Interviewer: The site mixes acidic and basic side chains with exposed backbone and a few hydrophobic patches. How does an antibody Fv fit such a surface while repaying the cost of stripping away its water? The target is holo-[acyl-carrier-protein] synthase from a Clostridiales bacterium.

Target sequence: MRVGIDAVEIERIEKLYKKEGHNFLNRVFTKKEKEILIELEKVNSKQLYSKIAGKYAVKEAVYKALGDGIPYNRIETLNYNDGKPYVKIYSNDNIEIDKYDINVSITHDKVSAIAIVIIEERG

Starting Fv, numbered sequentially along each chain: VH: EVKLDETGGGLVQPGRPMKLSCVASGFTRPLRQVNWVRQSPEKGLEWVAQIWNKDYDYETYYSDSVKGRFTISRDDSKSSVYLQMNNLRAEDMGIYYCTSNYGGNNYWGQGTLVTVSA VL: DVVMTQTPLSLPVSLGDQASISCRSSQSLQYGNNKNALHWYLQKPGQSPKLLIYKASKRFSGVPDRFSGSGSGTDFTLKISRVEAEDLGVYFCSQTLGVEQTFGGGTKLEIK

In silico complex, binder last:
């Protein structure tokens, strides 16, 4: 069992997004994540930076748990219909990542998003 | 014994369909990602299609050379992955392998030969 | 689309020789911290491909230590320090940087 945890300040994300704009999204997020974030920006920009921070914290937690450099735009965090987060990894280096199941939890306060990732061997 | 076995190859006329099957035996969980790769003397090894499991919403991907003609699918209750090949062309001829990773290992089936001839 | 170019196409050797096979990609295969999405397979006659080296330099389980992989970015090399009869066959490199996997054209290792 491997564990990663990361906390990401929402203000830091806001500054980064204002500096880089969609270039930041293209480098860090998957296509589906970008679509969600861009739609959120149009509809409810108040929550945008908190949502970005949460997804970013997951990518950092995955890196800490695996110790392997997976491109962040290959680590995707989505939500089930009941709001629970889940993680997909689209790495095709095939051998090491496929050994594992990945579980995630995300929480927020006014300042930070915090993600924990728990990684266990499949079967 | 853990293995992948392809079936369904044979002789087919240009423009006709064919369906390949890949049976996964001895795995305790459904395979996360399965690929079809084909091999011909002219083009060597060529990736064809990819399907993910339920946890990845059964997402599929295709090479440009087969997109719109081939459909990859799976039935986890039968531990099987399929490749439906429509409107077959001479360039589709070759040995078709299914391949996947599981538990830190890399698996290829024995291959099934697809011959496209008028 | 990422094009993989292998050289040589044929590599005649005597048993016990050192062998070196080159693979070049049209785009960098580097991702993350010094990882490369480049893999090597051996296909013996009448068999399916078998994985030898993954992530450019990691030897797959059960592969003898006479096999080694090196390189980064666009240029990669597979070396066999002392060729044995069981090493004969066709070697392929492949890349998995994106969804579409592409393969080199193969290098046939054969007896002089």
């Amino acid at each position: 069992m491997r564990v990663g945890i990361d906390a990401v300040e929402i203000e830091r994300i806001e500054k980064l997004y204002k500096k880089e704009g969609h270039n930041f999204l293209n480098r860090v997020f998957t296509k589906k994540e970008k679509e969600i974030l861009i739609e959120l920006e149009k509809v409810n920009s108040k929550q945008l930076y908190s949502k970005i921070a949460g997804k970013y914290a997951v990518k950092e937690a995955v890196y800490k748990a695996l110790g392997d450099g997976i491109p962040y735009n290959r680590i995707e965090t989505l939500n089930y219909n009941d709001g629970k987060p889940y993680v997909k990894i689209y790495s095709n280096d095939n051998i090491e990542i496929d050994k594992y199941d990945i579980n995630v939890s995300i929480t927020h306060d006014k300042v930070s998003a915090i993600a924990i990732v728990i990684i266990e061997e499949r079967g | 014994e853990v293995k992948l076995d392809e079936t369904g190859g044979g002789l087919v006329q240009p423009g006709r369909p064919m369906k390949l099957s890949c049976v996964a035996s001895g795995f305790t969980r459904p395979l996360r990602q399965v690929n079809w790769v084909r091999q011909s003397p002219e083009k060597g090894l060529e990736w064809v299609a990819q399907i993910w499991n339920k946890d990845y919403d059964y997402e599929t991907y295709y090479s440009d050379s087969v997109k719109g003609r081939f459909t990859i699918s799976r039935d986890d209750s039968k531990s099987s992955v399929y490749l439906q090949m429509n409107n077959l062309r001479a360039e589709d001829m070759g040995i078709y392998y299914c391949t996947s990773n599981y538990g830190g290992n890399n698996y290829w089936g024995q291959g099934t030969l697809v011959t496209v001839s008028a | 689309d990422v094009v993989m170019t292998q050289t040589p196409l044929s590599l005649p050797v005597s048993l016990g020789d050192q062998a070196s096979i080159s693979c070049r990609s049209s785009q960098s295969l580097q991702y993350g911290n010094n990882k490369n999405a480049l893999h090597w397979y051996l296909q013996k006659p009448g068999q399916s491909p078998k994985l030898l080296i993954y992530k450019a330099s990691k030897r797959f389980s059960g592969v003898p230590d006479r096999f080694s992989g090196s390189g980064s970015g666009t240029d990669f090399t597979l070396k066999i320090s002392r060729v044995e009869a069981e090493d004969l066959g066709v070697y392929f490199c492949s890349q998995t940087l994106g969804v579409e996997q592409t393969f080199g054209g193969g290098t046939k290792l054969e007896i002089k």

Designer: All structures and outcomes here are computed, with none measured by experiment. Each step is compared with the baseline, the best design so far.

Interviewer: With serine in place of Pro30, tryptophan in place of Tyr56 and methionine in place of Asn105, all heavy-chain, is predicted binding tightened or loosened?

Designer: Loosened greatly. Ser30 keeps the backbone hydrogen bond to target Arg122, and position 105 remains peripheral. Trp56 still lies against target Lys88 and Tyr90 but loses tyrosine's hydrogen bond to the Ile89 backbone. That may matter, though the edits aren't separated.

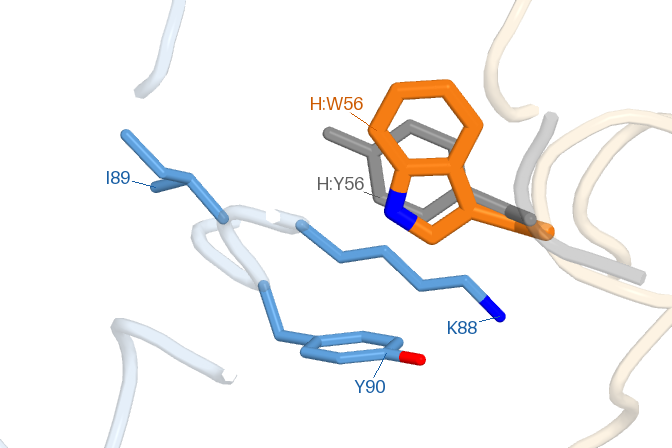
Tryptophan in place of heavy-chain Tyr56 beside target Lys88, Ile89 and Tyr90, with old side chains gray, new ones orange and target residues blue. Only one of the repeated predictions is pictured each time, with dashes for its possible hydrogen bonds; some don't hold up in repeat predictions, and the text doesn't count them.

Interviewer: Suppose serine is in place of heavy-chain Asp57, in CDR-H2. Is this a poorer binder?

Designer: Yes, a poorer one is predicted. The salt bridge to target Lys88 disappears, and serine sits against target Tyr80 and Tyr86. Heavy-chain Tyr56 and Glu59 also lose hydrogen bonds, suggesting that the charge positions the whole loop.

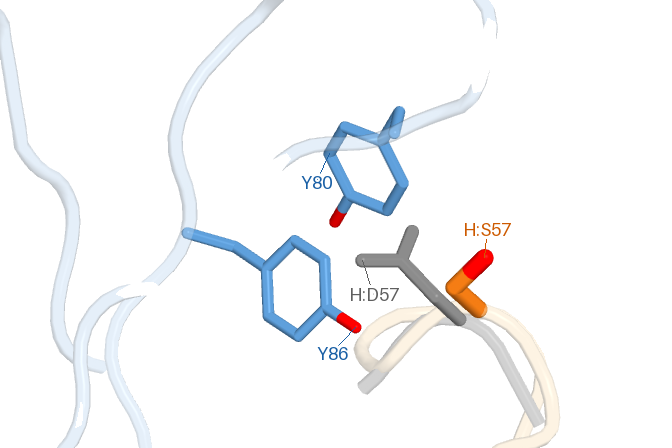
Serine in place of heavy-chain Asp57 near target Tyr80 and Tyr86, with the old binder overlaid on the new pose.

Interviewer: Is leucine in place of heavy-chain Asn101, in CDR-H3, stronger or weaker than the baseline?

Designer: Neither, about on par in the model. Both similarly sized side chains rest against target Ile95 and Asp98, so added hydrophobicity apparently buys little.

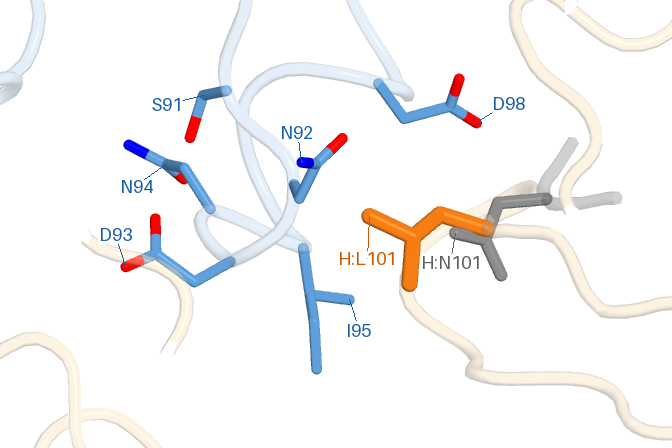
Leucine in place of heavy-chain Asn101 near target Ile95 and Asp98.

Interviewer: Is arginine in place of light-chain Lys55, in CDR-L2, likely to gain or lose affinity?

Designer: Neither; predicted affinity holds. Arginine keeps the salt bridge to target Asp93, adds one to Asp68 and hydrogen-bonds to the Gly69 backbone. But heavy-chain Arg29 loses its bridge to target Asp101, among other changes, so gains and losses may cancel.

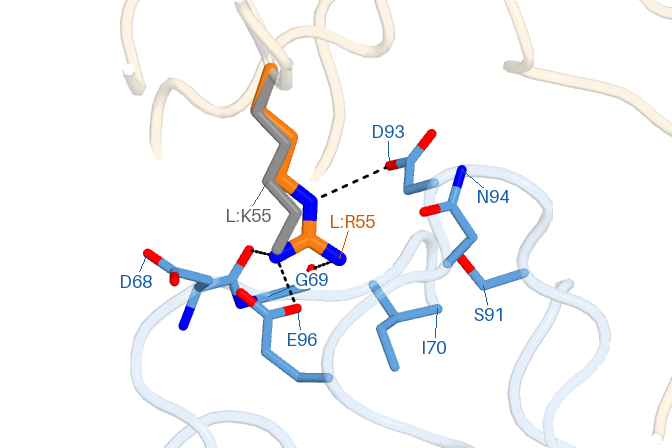
Arginine in place of light-chain Lys55 near target Asp68, Gly69 and Asp93, with the old binder overlaid on the new pose.

Interviewer: Does threonine in place of heavy-chain Asn106 strengthen the hold?

Designer: No, modelled binding stays roughly where it is. Either residue only grazes target Ile95, and hydrogen bonds elsewhere are exchanged without evident benefit.

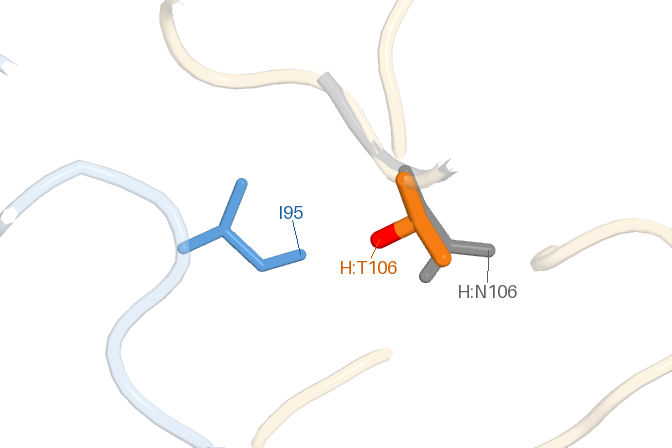
Threonine in place of heavy-chain Asn106 near target Ile95, with the old binder overlaid on the new pose.

Interviewer: And with phenylalanine in place of that Asn106, is binding tightened or loosened?

Designer: Loosened, by the look of the prediction. The ring meets target Asn94 and the pose shifts. Since threonine is tolerated, bulk is the plausible trouble.

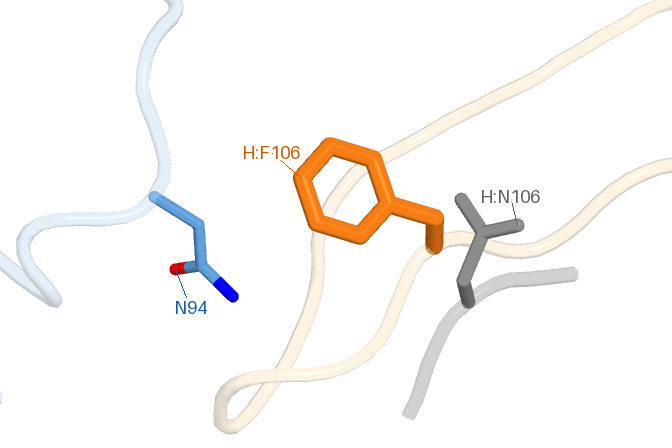
Phenylalanine in place of heavy-chain Asn106 beside target Asn94, with the change shown in close-up.

Interviewer: Suppose we have aspartate in place of heavy-chain Trp52, asparagine in place of heavy-chain Tyr102 and glutamine in place of light-chain Leu97. A poorer binder?

Designer: Yes, predicted to be far poorer, with no reliable placement on the target. In the baseline, Trp52 lies against target Tyr90, Tyr102 against Arg122, and Leu97's backbone bonds to Arg74. Losing both aromatic surfaces could be costly, but no edit is isolated.

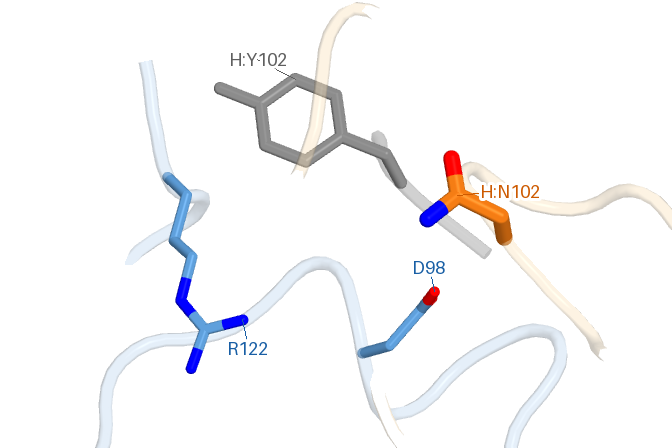
Asparagine in place of heavy-chain Tyr102, with target Asp98 and Arg122.

Interviewer: Is glutamate in place of heavy-chain Asp55 stronger or weaker?

Designer: About on par, as computed. Aspartate only brushes target Tyr86 and Lys88. The longer glutamate approaches the like charge of target Asp101, apparently at little cost.

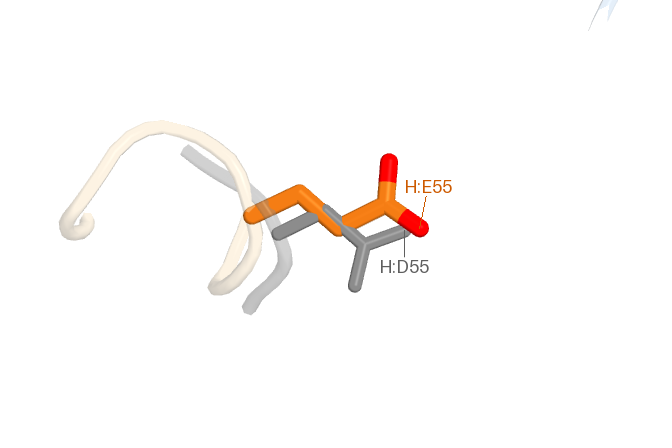
Glutamate in place of heavy-chain Asp55, with no target residue near enough to draw.

Interviewer: Assess asparagine in place of heavy-chain Gly103, asparagine in place of light-chain Lys35 and arginine in place of light-chain Lys58. Gain or loss?

Designer: A predicted gain in affinity. Position 103 goes from marginal contact to a backbone hydrogen bond with target Asp98. Arg58 forms a salt bridge with target Asp68, where lysine only skims Glu96, and position 35 stays peripheral. Either new bond could contribute. All three edits enter the baseline.

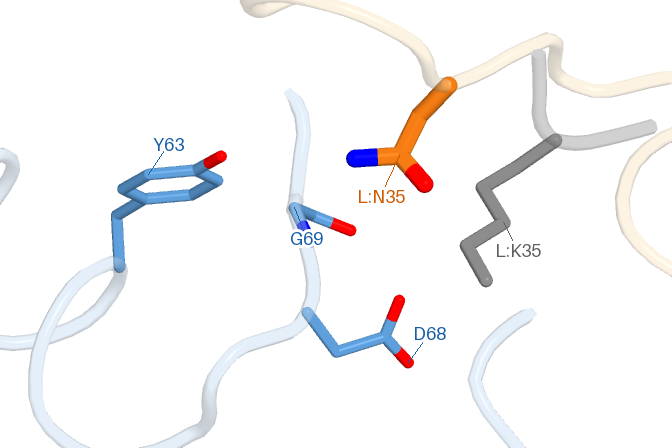
Asparagine in place of light-chain Lys35 near target Tyr63, Asp68 and Gly69.

Interviewer: Does glutamine in place of heavy-chain Asn105 strengthen the hold?

Designer: No, expected binding is about the same. Even the longer amide hardly reaches target Ile95, so the baseline stands.

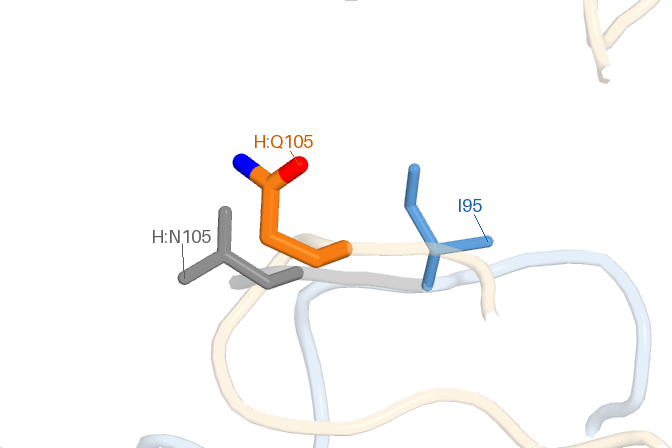
Glutamine in place of heavy-chain Asn105 near target Ile95.

Interviewer: With asparagine in place of heavy-chain Tyr56, is binding tightened or loosened?

Designer: Greatly loosened in the prediction, which finds no dependable pose. Tyrosine covers target Lys88, Ile89 and Tyr90 while bonding to the Ile89 backbone. A short amide presumably cannot supply both that surface and that reach.

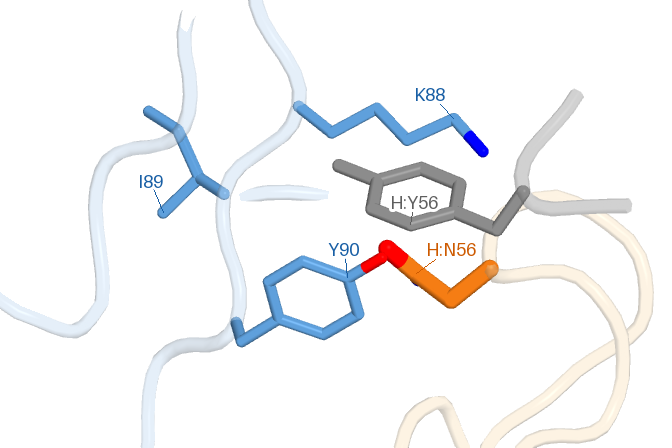
Asparagine in place of heavy-chain Tyr56, with target Lys88, Ile89 and Tyr90.

Interviewer: Suppose asparagine is in place of heavy-chain Gln33, in CDR-H1. Is the binder poorer?

Designer: No, it is predicted to be better. Both amides hydrogen-bond to target Asn92, but now heavy-chain Arg32 does too. The shorter side chain may make room for its neighbor. This becomes the baseline.

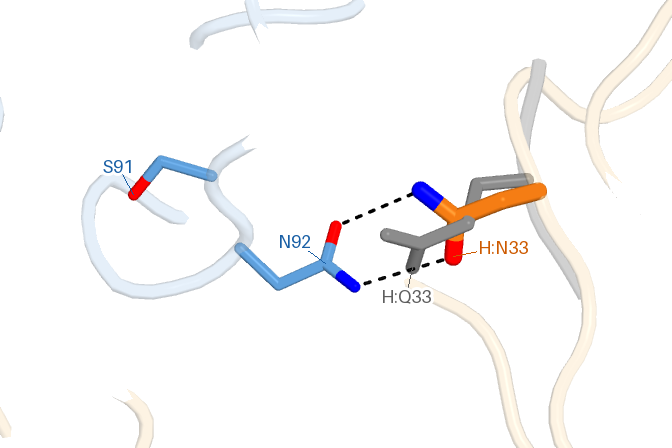
Asparagine in place of heavy-chain Gln33 beside target Ser91 and Asn92.

Interviewer: Is aspartate in place of heavy-chain Glu59 stronger or weaker?

Designer: Weaker, in the model. Glutamate forms salt bridges with both target Lys32 and Lys88. Aspartate keeps Lys32 and the Tyr90 contacts but loses Lys88, probably for lack of length. Heavy-chain Arg32 also lets go of target Asn92.

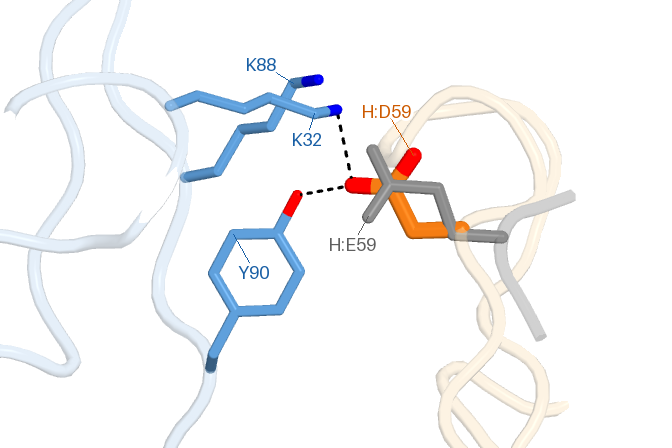
Aspartate in place of heavy-chain Glu59 near target Lys32, Lys88 and Tyr90.

Interviewer: Assess tyrosine in place of Trp52, glutamate in place of Asp55 and glycine in place of Asp57, all heavy-chain. Gain or loss?

Designer: A predicted loss of affinity. Tyr52 still meets target Tyr90, and Glu55 again nears Asp101. Glycine gives up the salt bridge to target Lys88, and heavy-chain Arg32 changes partners. The earlier serine result makes position 57 a suspect, without proving it.

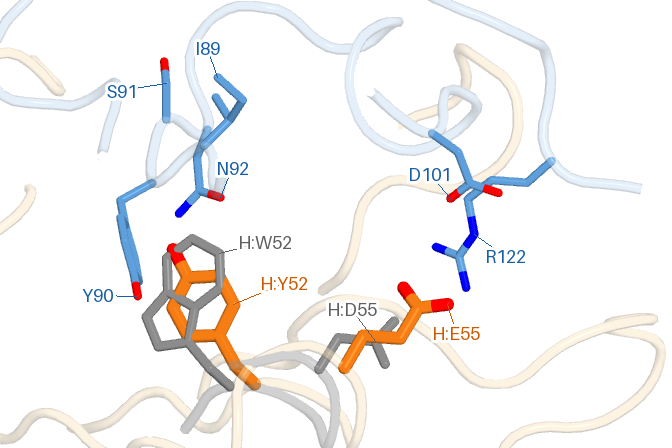
Tyrosine in place of heavy-chain Trp52 and glutamate in place of Asp55, with target Tyr90 and Asp101.

Interviewer: Do glycine in place of Asn34, serine in place of Ala37 and leucine in place of Phe60, all light-chain, strengthen the hold?

Designer: Yes, modelled binding strengthens. Serine's hydroxyl bonds to target Asp93, which alanine scarcely touches, and light-chain His39 gains a bond to it too. Position 34 has no stable contact either way, and leucine makes less contact with target Ile95 than phenylalanine. Better hydrogen bonding around the carboxylate may explain the gain, though the edits come together. All three join the baseline.

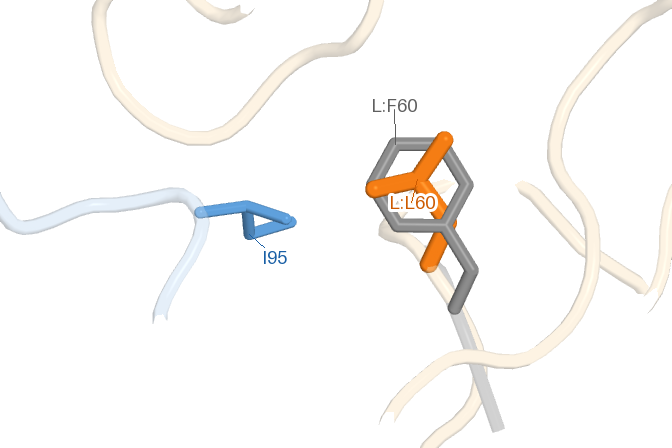
Leucine in place of light-chain Phe60 near target Ile95.

Interviewer: With asparagine in place of heavy-chain Arg29, isoleucine in place of heavy-chain Tyr56 and aspartate in place of light-chain Ser37, is binding tightened or loosened?

Designer: Loosened greatly, the prediction says, and the pose is too uncertain to read. The edits remove Arg29's salt bridge to target Asp98, remove Tyr56's ring and hydroxyl, and put an acid where serine bonds to target Asp93. Any could hurt.

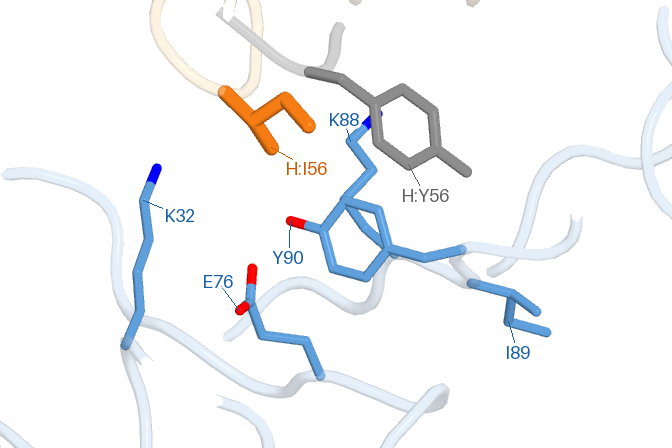
Isoleucine in place of heavy-chain Tyr56, with target Lys88, Ile89 and Tyr90.

Interviewer: Which design comes out best overall?

Designer: The one carrying heavy-chain Asn33 and Asn103 with light-chain Gly34, Asn35, Ser37, Arg58 and Leu60. It is predicted to bind far better than the start, with a confidently modelled interface.

Its sequence: VH: EVKLDETGGGLVQPGRPMKLSCVASGFTRPLRNVNWVRQSPEKGLEWVAQIWNKDYDYETYYSDSVKGRFTISRDDSKSSVYLQMNNLRAEDMGIYYCTSNYNGNNYWGQGTLVTVSA VL: DVVMTQTPLSLPVSLGDQASISCRSSQSLQYGNGNNSLHWYLQKPGQSPKLLIYKASRRLSGVPDRFSGSGSGTDFTLKISRVEAEDLGVYFCSQTLGVEQTFGGGTKLEIK

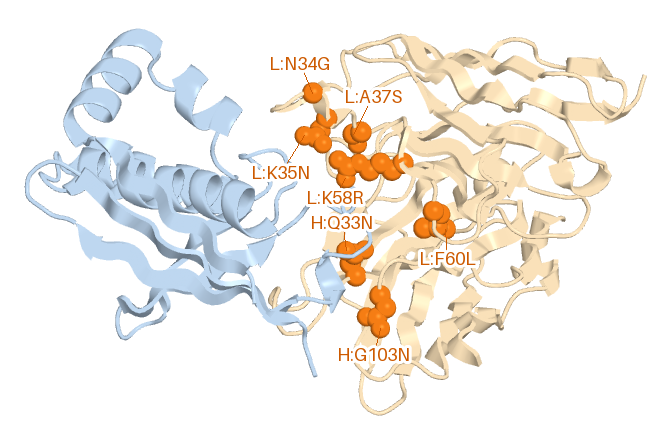
The final complex, with the target pale blue, the binder pale orange and side chains that differ from the start as orange spheres.

Interviewer: What does this target want from a binder?

Designer: The predictions favor heavy-chain Tyr56 against the target's Lys88 to Tyr90 stretch, with a hydrogen bond to its backbone. Nearby, they favor heavy-chain acids: Asp57 for target Lys88, and Glu59, long enough to reach Lys32 as well. Target Asn92 suits the short amide of heavy-chain Asn33 alongside Arg32.

With less certain individual credit, the best design sets heavy-chain Trp52 against target Tyr90, surrounds target Asp93 with light-chain hydrogen-bond donors such as Ser37 and His39, and meets target Asp68 with light-chain Lys55 and Arg58.

The predictions argue against replacing heavy-chain Tyr56, neutralizing Asp57, shortening Glu59 or putting a bulky ring at 106. Modest swaps at heavy-chain 55, 101 and 105 make little predicted difference.